User: The target is a BAH domain-containing protein from Phaseoleae.

Target sequence: MKNVPFVVGDHVTMRPPDTNKPPYVARVEKIEPCRKNDVKVHVRWYYRPEDSIGGRRRFHGVKELFLSDHYDVQSAHAIEGKCVVHSFKNYTKLQDVAAEDYYYRFEYKAATGTFTPDRVVV

Starting minibinder: GIDLEPLVKRVLLFLLGIYDEADVERVRIRSIRRRGNKLTAVAEFDDDMFEVTAELDEENNKVTDPAFRIRRPRARPPR

The predicted pose of the binder on its target:
Amino acid sequence: MKNVPFVVGDHVTMRPPDTNKPPYVARVEKIEPCRKNDVKVHVRWYYRPEDSIGGRRRFHGVKELFLSDHYDVQSAHAIEGKCVVHSFKNYTKLQDVAAEDYYYRFEYKAATGTFTPDRVVV
Amino acid sequence: GIDLEPLVKRVLLFLLGIYDEADVERVRIRSIRRRGNKLTAVAEFDDDMFEVTAELDEENNKVTDPAFRIRRPRARPPR
């Protein structure tokens, strides 16, 4: 695999089917070596609050995403660029927030709408 | 046994990242159910309705696996 602009663990933006919508955000979990130019990437989706079952609520941040349990396989051709999805702790330490900066603090179960904290125990 | 109402309030506020003692009084518990060590509660805070779940760890006097869902009406019809 040659000249791939990303590696496992990177966060990427991906072109949505409807160009009027904001890009999808994912974490690259695995990159399959494929013949020719047909590179497949295994991703774990981040959900925007607007796309979650509960919708956007007042306690959600503008740049907040949810790390979902929704995994997928996509063509690398769908990747628009890189972004950064910070832990909430690191996000609050940023001096300047750029357009490509996001954060998460919840894991999200897509089928049920359940949020769990990224932290282990209360 | 353990007083579940204050516990559920603290769990919800922890999940929401709210640590002010005054906010505890703003949580309204609608129901609490316990099945063994599993808790399920419905609570209202700041005009949002939450379903809170957790597991009691009675050995260590704490909860584990806290989670919540936001309750809202069914999705609107497509345009």

Model: All structures here, and the effect of each swap on binding, are computed predictions rather than measurements.

User: The first variant is G17D+D20V+R71L, at binder loop positions with no steady hold on the target. Would it be expected to raise or lower binding?

Model: Raise it, most likely, and by a lot, so it becomes the running best. The binder shifts and D17 forms a salt bridge with target R105, while V20 and L71 make no lasting contact. The new charge pair is a plausible cause, though the three swaps aren't separated.

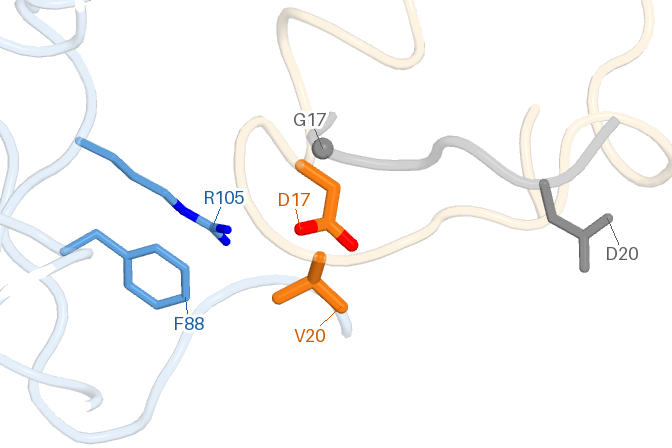
G17D+D20V with target F88 and R105, showing old side chains in gray, new ones in orange and target residues in blue. Only one of the repeated predictions is pictured each time, with dashes for its possible hydrogen bonds; only those that persist from model to model count as bonds in the text.

User: Binder L15, in the first helix, rests against target P117. Does L15M do anything to binding?

Model: Yes, it greatly strengthens predicted binding and is carried forward. M15 still meets P117, but the pose adjusts: binder D17 and Y19 gain a salt bridge and a hydrogen bond, respectively, to target R119, and binder D48 reaches target F59. Flexible methionine may let the helix settle into a better fit.

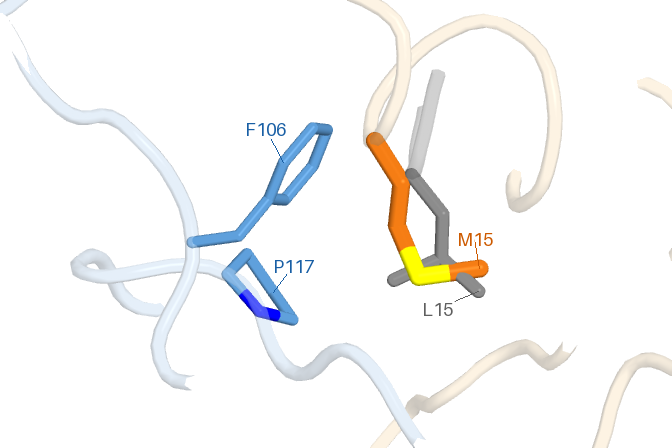
L15M with target F106 and P117.

User: Binder F14 lies against target R119 and V121, with a backbone hydrogen bond to R119. On the fifth strand, A67 grazes target T114 to T116, and R69 leans on T114. Is F14Y+A67S+R69H favourable or unfavourable?

Model: Neither; it looks neutral in the prediction, so the running best stays. Y14 and S67 keep the old contacts, and H69 only brushes target G113 and T114. The added hydroxyls apparently find nothing useful to do.

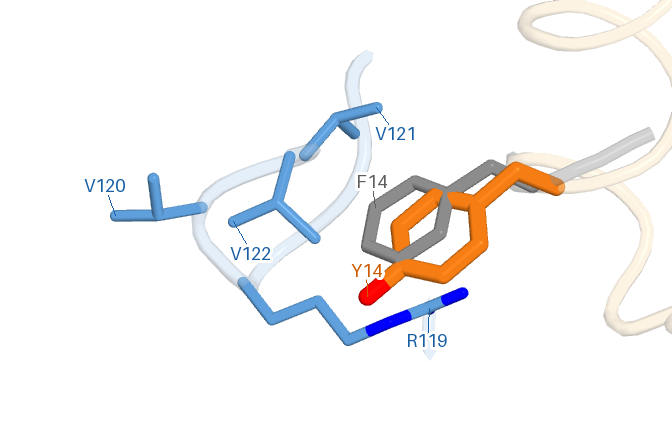
F14Y with target R119, V120, V121 and V122.

User: Binder F68, on that same strand, nestles against target F59, F106 and F115 and pairs its backbone with F115. With F68G, would the binder hold on more firmly?

Model: No, far less firmly in the model, and the swap is dropped. The backbone hydrogen bond survives, but the ring's packing is gone, as is binder R69's contact with target T114. Binder F14 and F50 pick up contacts, yet these seem a poor substitute for a ring among three target phenylalanines.

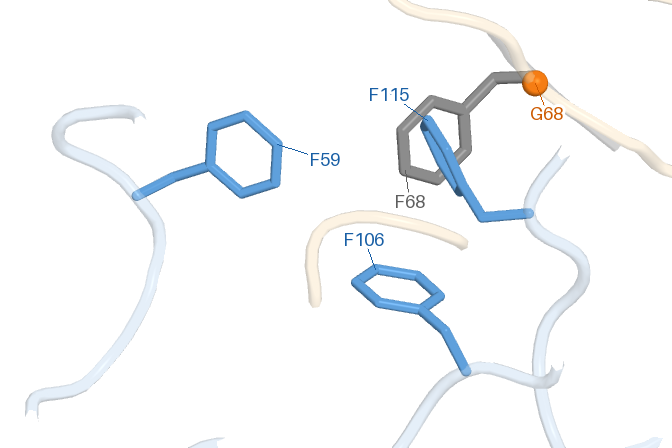
F68G with target F59, F106 and F115.

User: What's the verdict on E55T, on the binder's third strand, where E55 has no steady target contact?

Model: Neutral. Predicted binding is about unchanged, and the running best stands. T55 doesn't engage the target either, which probably explains it.

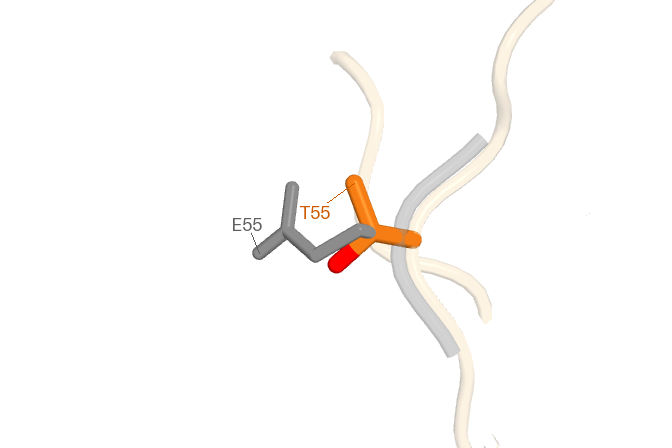
E55T, with no target residue close enough to be drawn.

User: Binder P66, in a loop, touches target P117 and V121. Relative to the running best, would P66F be expected to raise or lower binding?

Model: Lower it, most likely, and sharply, so P66 stays. The binder adopts a different pose, with F66 lying against target V122 and hydrogen bonding to it backbone to backbone. The larger ring may not fit the original seat, and proline's rigidity may be missed.

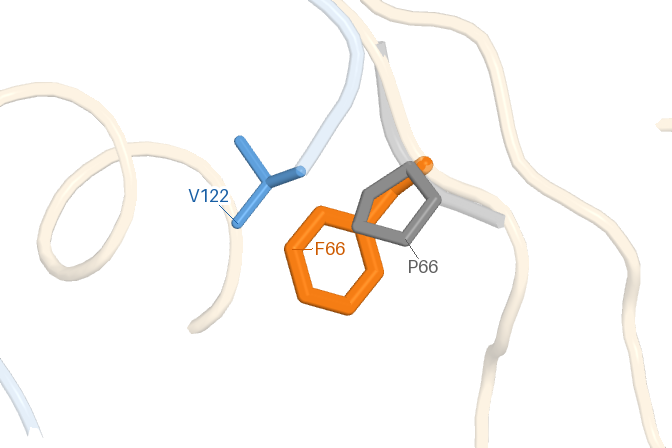
P66F with target V122, the old binder laid onto the new pose.

User: Binder L16, in the first helix, contacts target F59, and its backbone hydrogen bonds to target R105. Does L16Q affect binding at all?

Model: Yes, it weakens predicted binding greatly and is set aside. Q16 keeps both interactions, so the contacts alone don't explain this. A polar amide may be a poorer neighbour for an aromatic ring than leucine is.

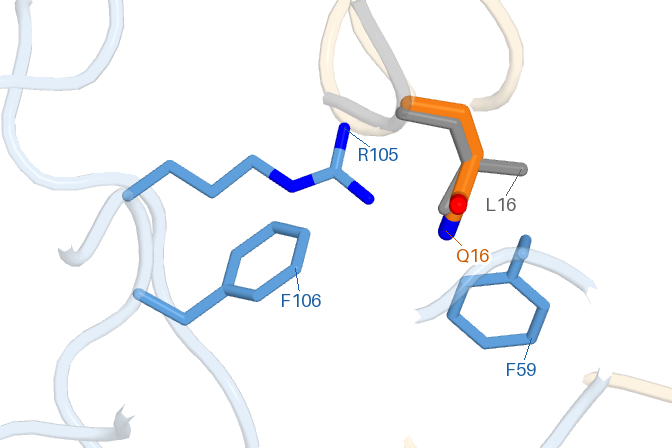
L16Q with target F59, R105 and F106.

User: Binder F14 still lies on target R119 and V121, loop residue N60 has no steady contact, and strand residue K62 skims target V122. Is F14A+N60R+K62T favourable or unfavourable?

Model: Favourable in the prediction, making it the running best. A14 loses the ring's packing but keeps the backbone bond to R119, while R60 and T62 contribute little contact. Binder M15 now reaches V121, and binder D48 leaves target F59. Removing the ring may make room for methionine, but no single swap can be credited.

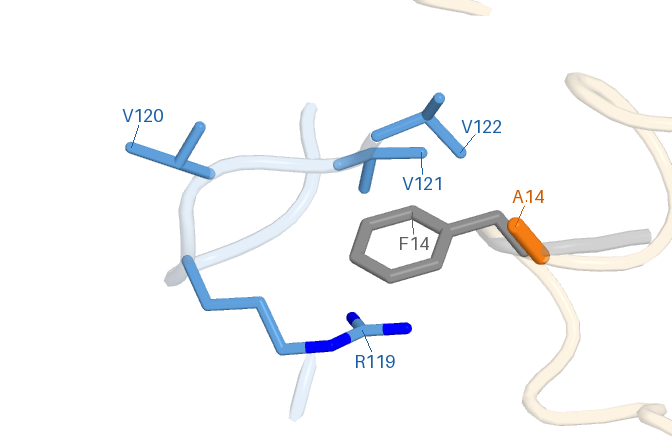
F14A with target R119, V120, V121 and V122.

User: Binder V11, in the helix, grazes target V121, F68 sits among the target's three phenylalanines, and loop residue R72 brushes target I53. Would V11I+F68R+R72M grip more firmly?

Model: No, the predicted grip is far weaker, with no reliable placement of the binder, and the variant is discarded. Putting a charge into the aromatic cluster is the likeliest problem, given F68G, although the other swaps could contribute.

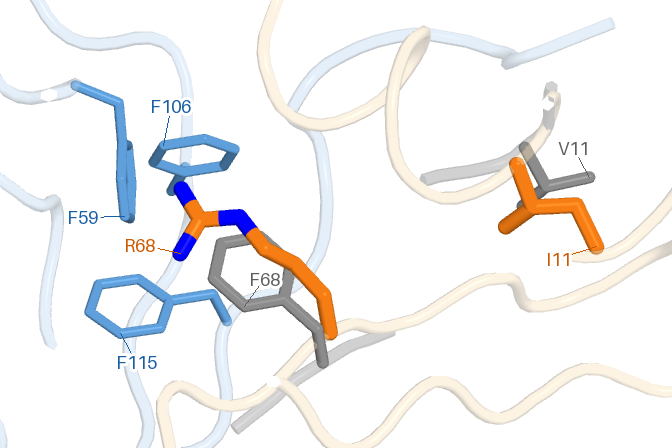
F68R and V11I with target F59, F106 and F115, the variant laid onto the earlier design's pose.

User: Binder D46, in a loop, forms a salt bridge with target R58. F50, on the third strand, meets target F59, and R69 meets target T114. What's the verdict on D46N+F50N+R69Y?

Model: Unfavourable, with much weaker predicted binding, so nothing is kept. The model finds no dependable arrangement, leaving new contacts unknown. Trading F50's ring for a small polar group could cost hydrophobic packing, but the blame can't be divided.

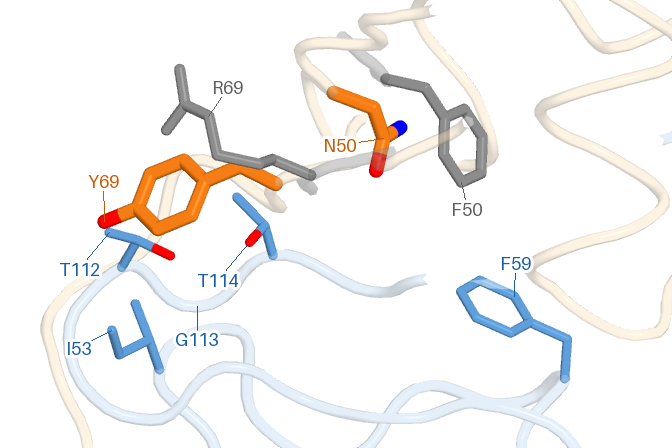
R69Y and F50N with target I53, F59, T112, G113 and T114.

User: Binder D17 now touches target F88 and forms salt bridges with target R105 and R119. Would D17Q be expected to raise or lower binding?

Model: Lower it, most likely, so D17 stays. Q17 lies against F88 and R105 and hydrogen bonds to target D118, but both salt bridges disappear, along with binder A14's backbone bond to R119. This lone swap suggests that a negative charge suits the spot between two arginines better than a neutral amide.

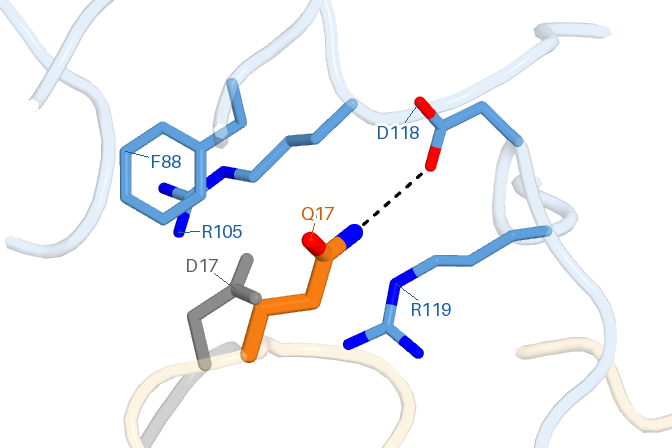
D17Q with target F88, R105, D118 and R119.

User: Besides D17's bridges and R69's contact with target T114, the binder has D48, on the third strand, lying along target R57 in a salt bridge. Does D17N+D48H+R69Y change binding?

Model: Yes, predicted binding drops steeply, with no convincing pose, and the running best holds. Two acids that faced target arginines are removed together, which probably hurts, though R69Y's share is unknown.

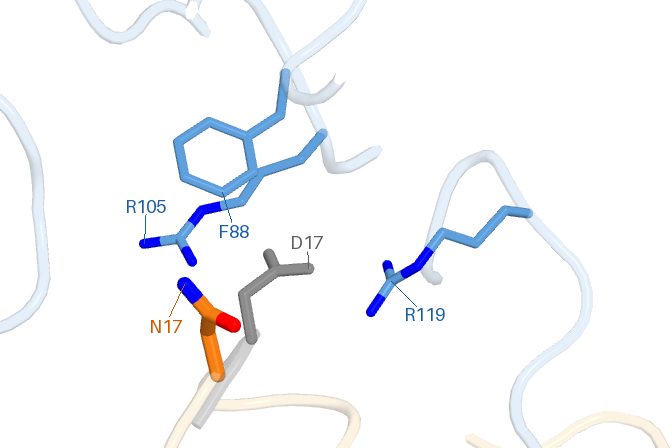
D17N with target F88, R105 and R119, the variant laid onto the earlier design's pose.

User: Binder M15 rests on target P117 and V121, D46 pairs with target R58, and its loop neighbour D47 just reaches target R57. Is M15Q+D46L+D47I favourable or unfavourable?

Model: Strongly unfavourable in the model, which can't place the binder with confidence, so it is dropped. It puts a polar group on a nonpolar patch and strips two acids from beside target arginines. Either change could be responsible.

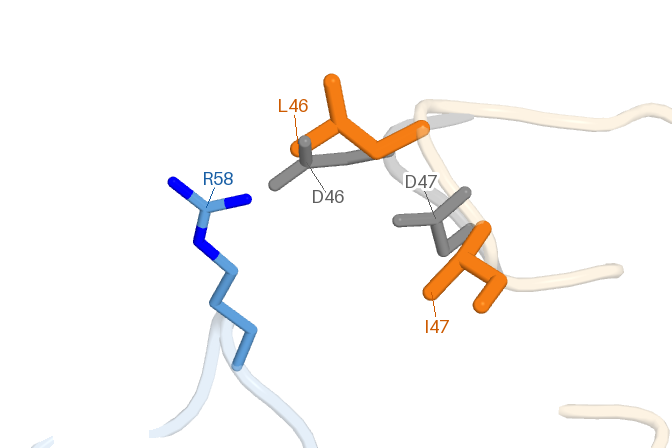
D47I and D46L with target R58, the variant laid onto the earlier design's pose.

User: Binder I70, on the fifth strand, fits against target R57, F59 and F115, while R69 touches target T114 and D47 skims R57. Would D47Q+R69Q+I70Q hold the target more firmly?

Model: No, much less firmly by prediction, and it isn't kept. Q47 hydrogen bonds to target R58, Q69 keeps its T114 contact and adds a hydrogen bond, and Q70 lies against target G54, F59 and F115. The new bonds may not repay the cost of placing an amide against two rings, though I70Q isn't isolated.

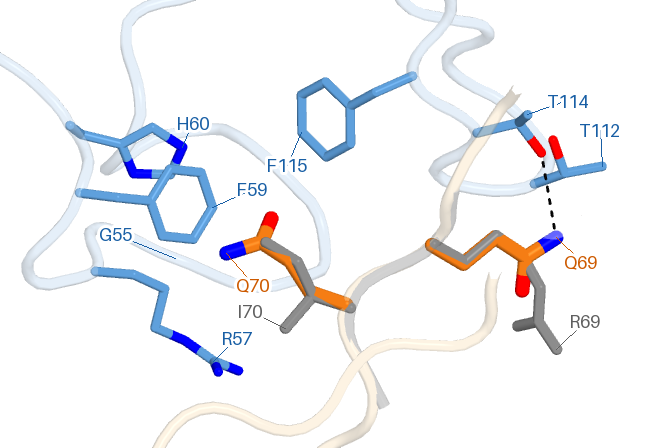
I70Q and R69Q with target G55, R57, F59, H60, T112, T114 and F115.

User: Binder D48 pairs with target R57, F50 touches target F59, and R72 grazes target I53. What's the verdict on D48E+F50W+R72Y?

Model: Unfavourable, with far weaker predicted binding, so the running best remains. E48 and W50 keep their partners, and Y72 has no steady contact. Binder P73 reaches I53, but binder I70 loses target F115, and binder R74 comes near the equally positive R57. Extra bulk may be nudging the binder's sheet out of place.

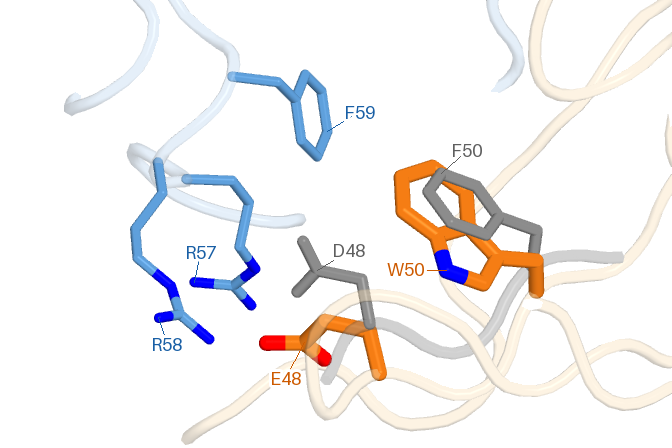
D48E and F50W with target R57, R58 and F59.

User: Binder A14's backbone bonds to target R119, F50 meets target F59, and R69 meets target T114. Would A14D+F50L+R69P be expected to raise or lower binding?

Model: Lower it a great deal, most likely, and it is discarded. The pose shifts and all three positions lose steady contact. Binder D17 also loses R119, P66 loses target V121, and I70 loses target R57. Proline could distort the strand that pairs with the target, though the other swaps may matter too.

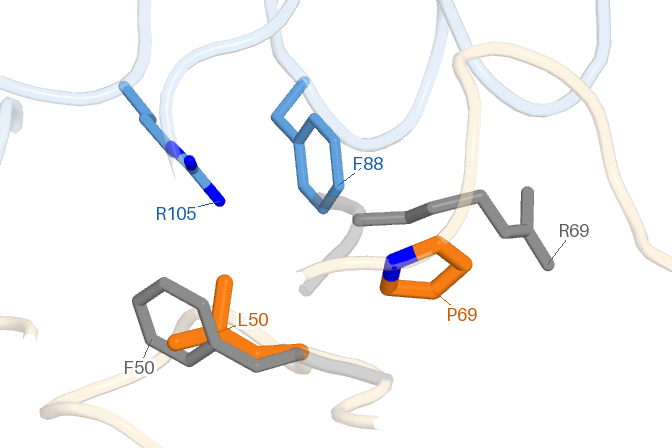
R69P and F50L with target F88 and R105, the old binder laid onto the new pose.

User: Binder F68 still touches target F59, F106 and F115. Does F68I do anything to binding?

Model: Yes, it weakens it in the prediction, so F68 stays. I68 keeps the backbone bond and packing with F115 but misses the other two rings. Binder M15 gains target F106 and T116, and binder P66 trades target V121 for P117. The loss is milder than with glycine, suggesting that hydrophobic bulk helps but phenylalanine fills the space better.

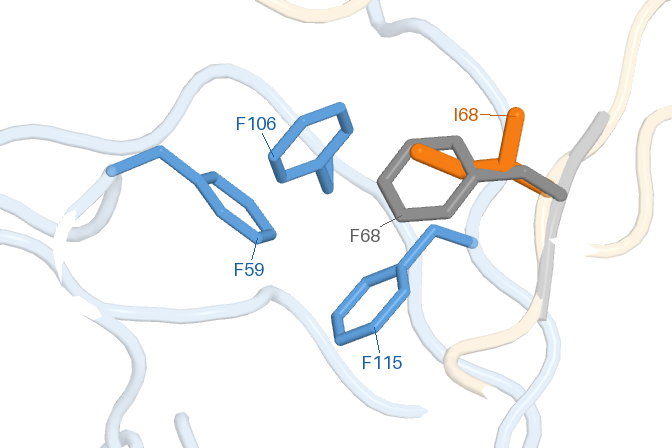
F68I with target F59, F106 and F115.

User: Is D46W favourable or unfavourable, where binder D46 has its salt bridge with target R58?

Model: Neither; predicted binding is about the same, and the swap isn't adopted. W46 lies against target R58 and F59. Either that packing offsets the lost bridge or the bridge matters little, so the earlier losses involving D46 may owe more to the accompanying swaps.

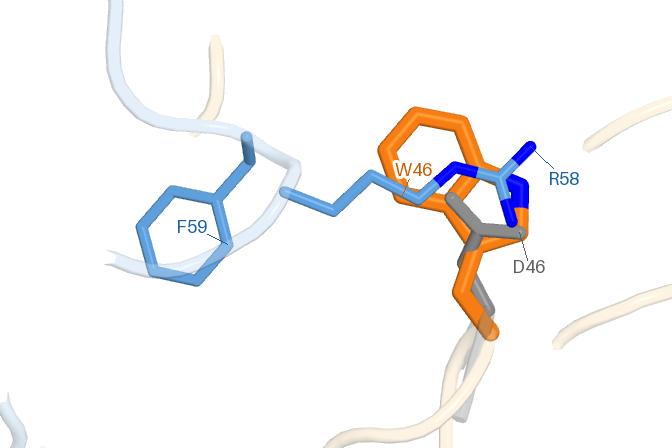
D46W with target R58 and F59.

User: Which design is best overall, and what does this target want?

Model: The best carries F14A+L15M+G17D+D20V+N60R+K62T+R71L. It has a confidently modelled interface and is predicted to bind far better than the starting design.

Its sequence: GIDLEPLVKRVLLAMLDIYVEADVERVRIRSIRRRGNKLTAVAEFDDDMFEVTAELDEERNTVTDPAFRILRPRARPPR

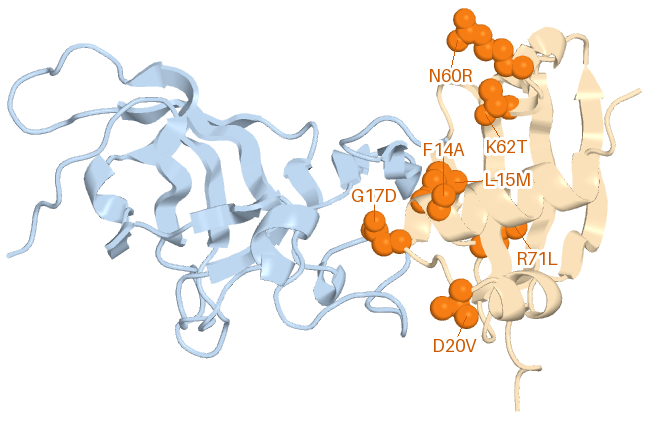
The final complex, with the target in pale blue, the binder in pale orange and side chains that differ from the start as orange spheres.

The predictions favour a hydrophobic centre flanked by acids. Binder position 68 does best as phenylalanine, against target F59, F106 and F115, on a strand that pairs with F115's backbone. Around it, they favour leucine at binder 16 against target F59, methionine at 15 over target P117 and V121, and proline at 66. Binder F50 and I70 look worth keeping, though they change only alongside other swaps.

At the edges, they favour aspartate at binder 17, between target R105 and R119. Binder D48 pairs with target R57, but its value isn't isolated, while position 46 accepts aspartate or tryptophan. Alanine suffices at binder 14, where the contact is through the backbone.

They disfavour shrinking F68, putting a bulky ring at 66, neutralizing D17 and placing polar side chains against the target's phenylalanines, even when the contacts appear preserved.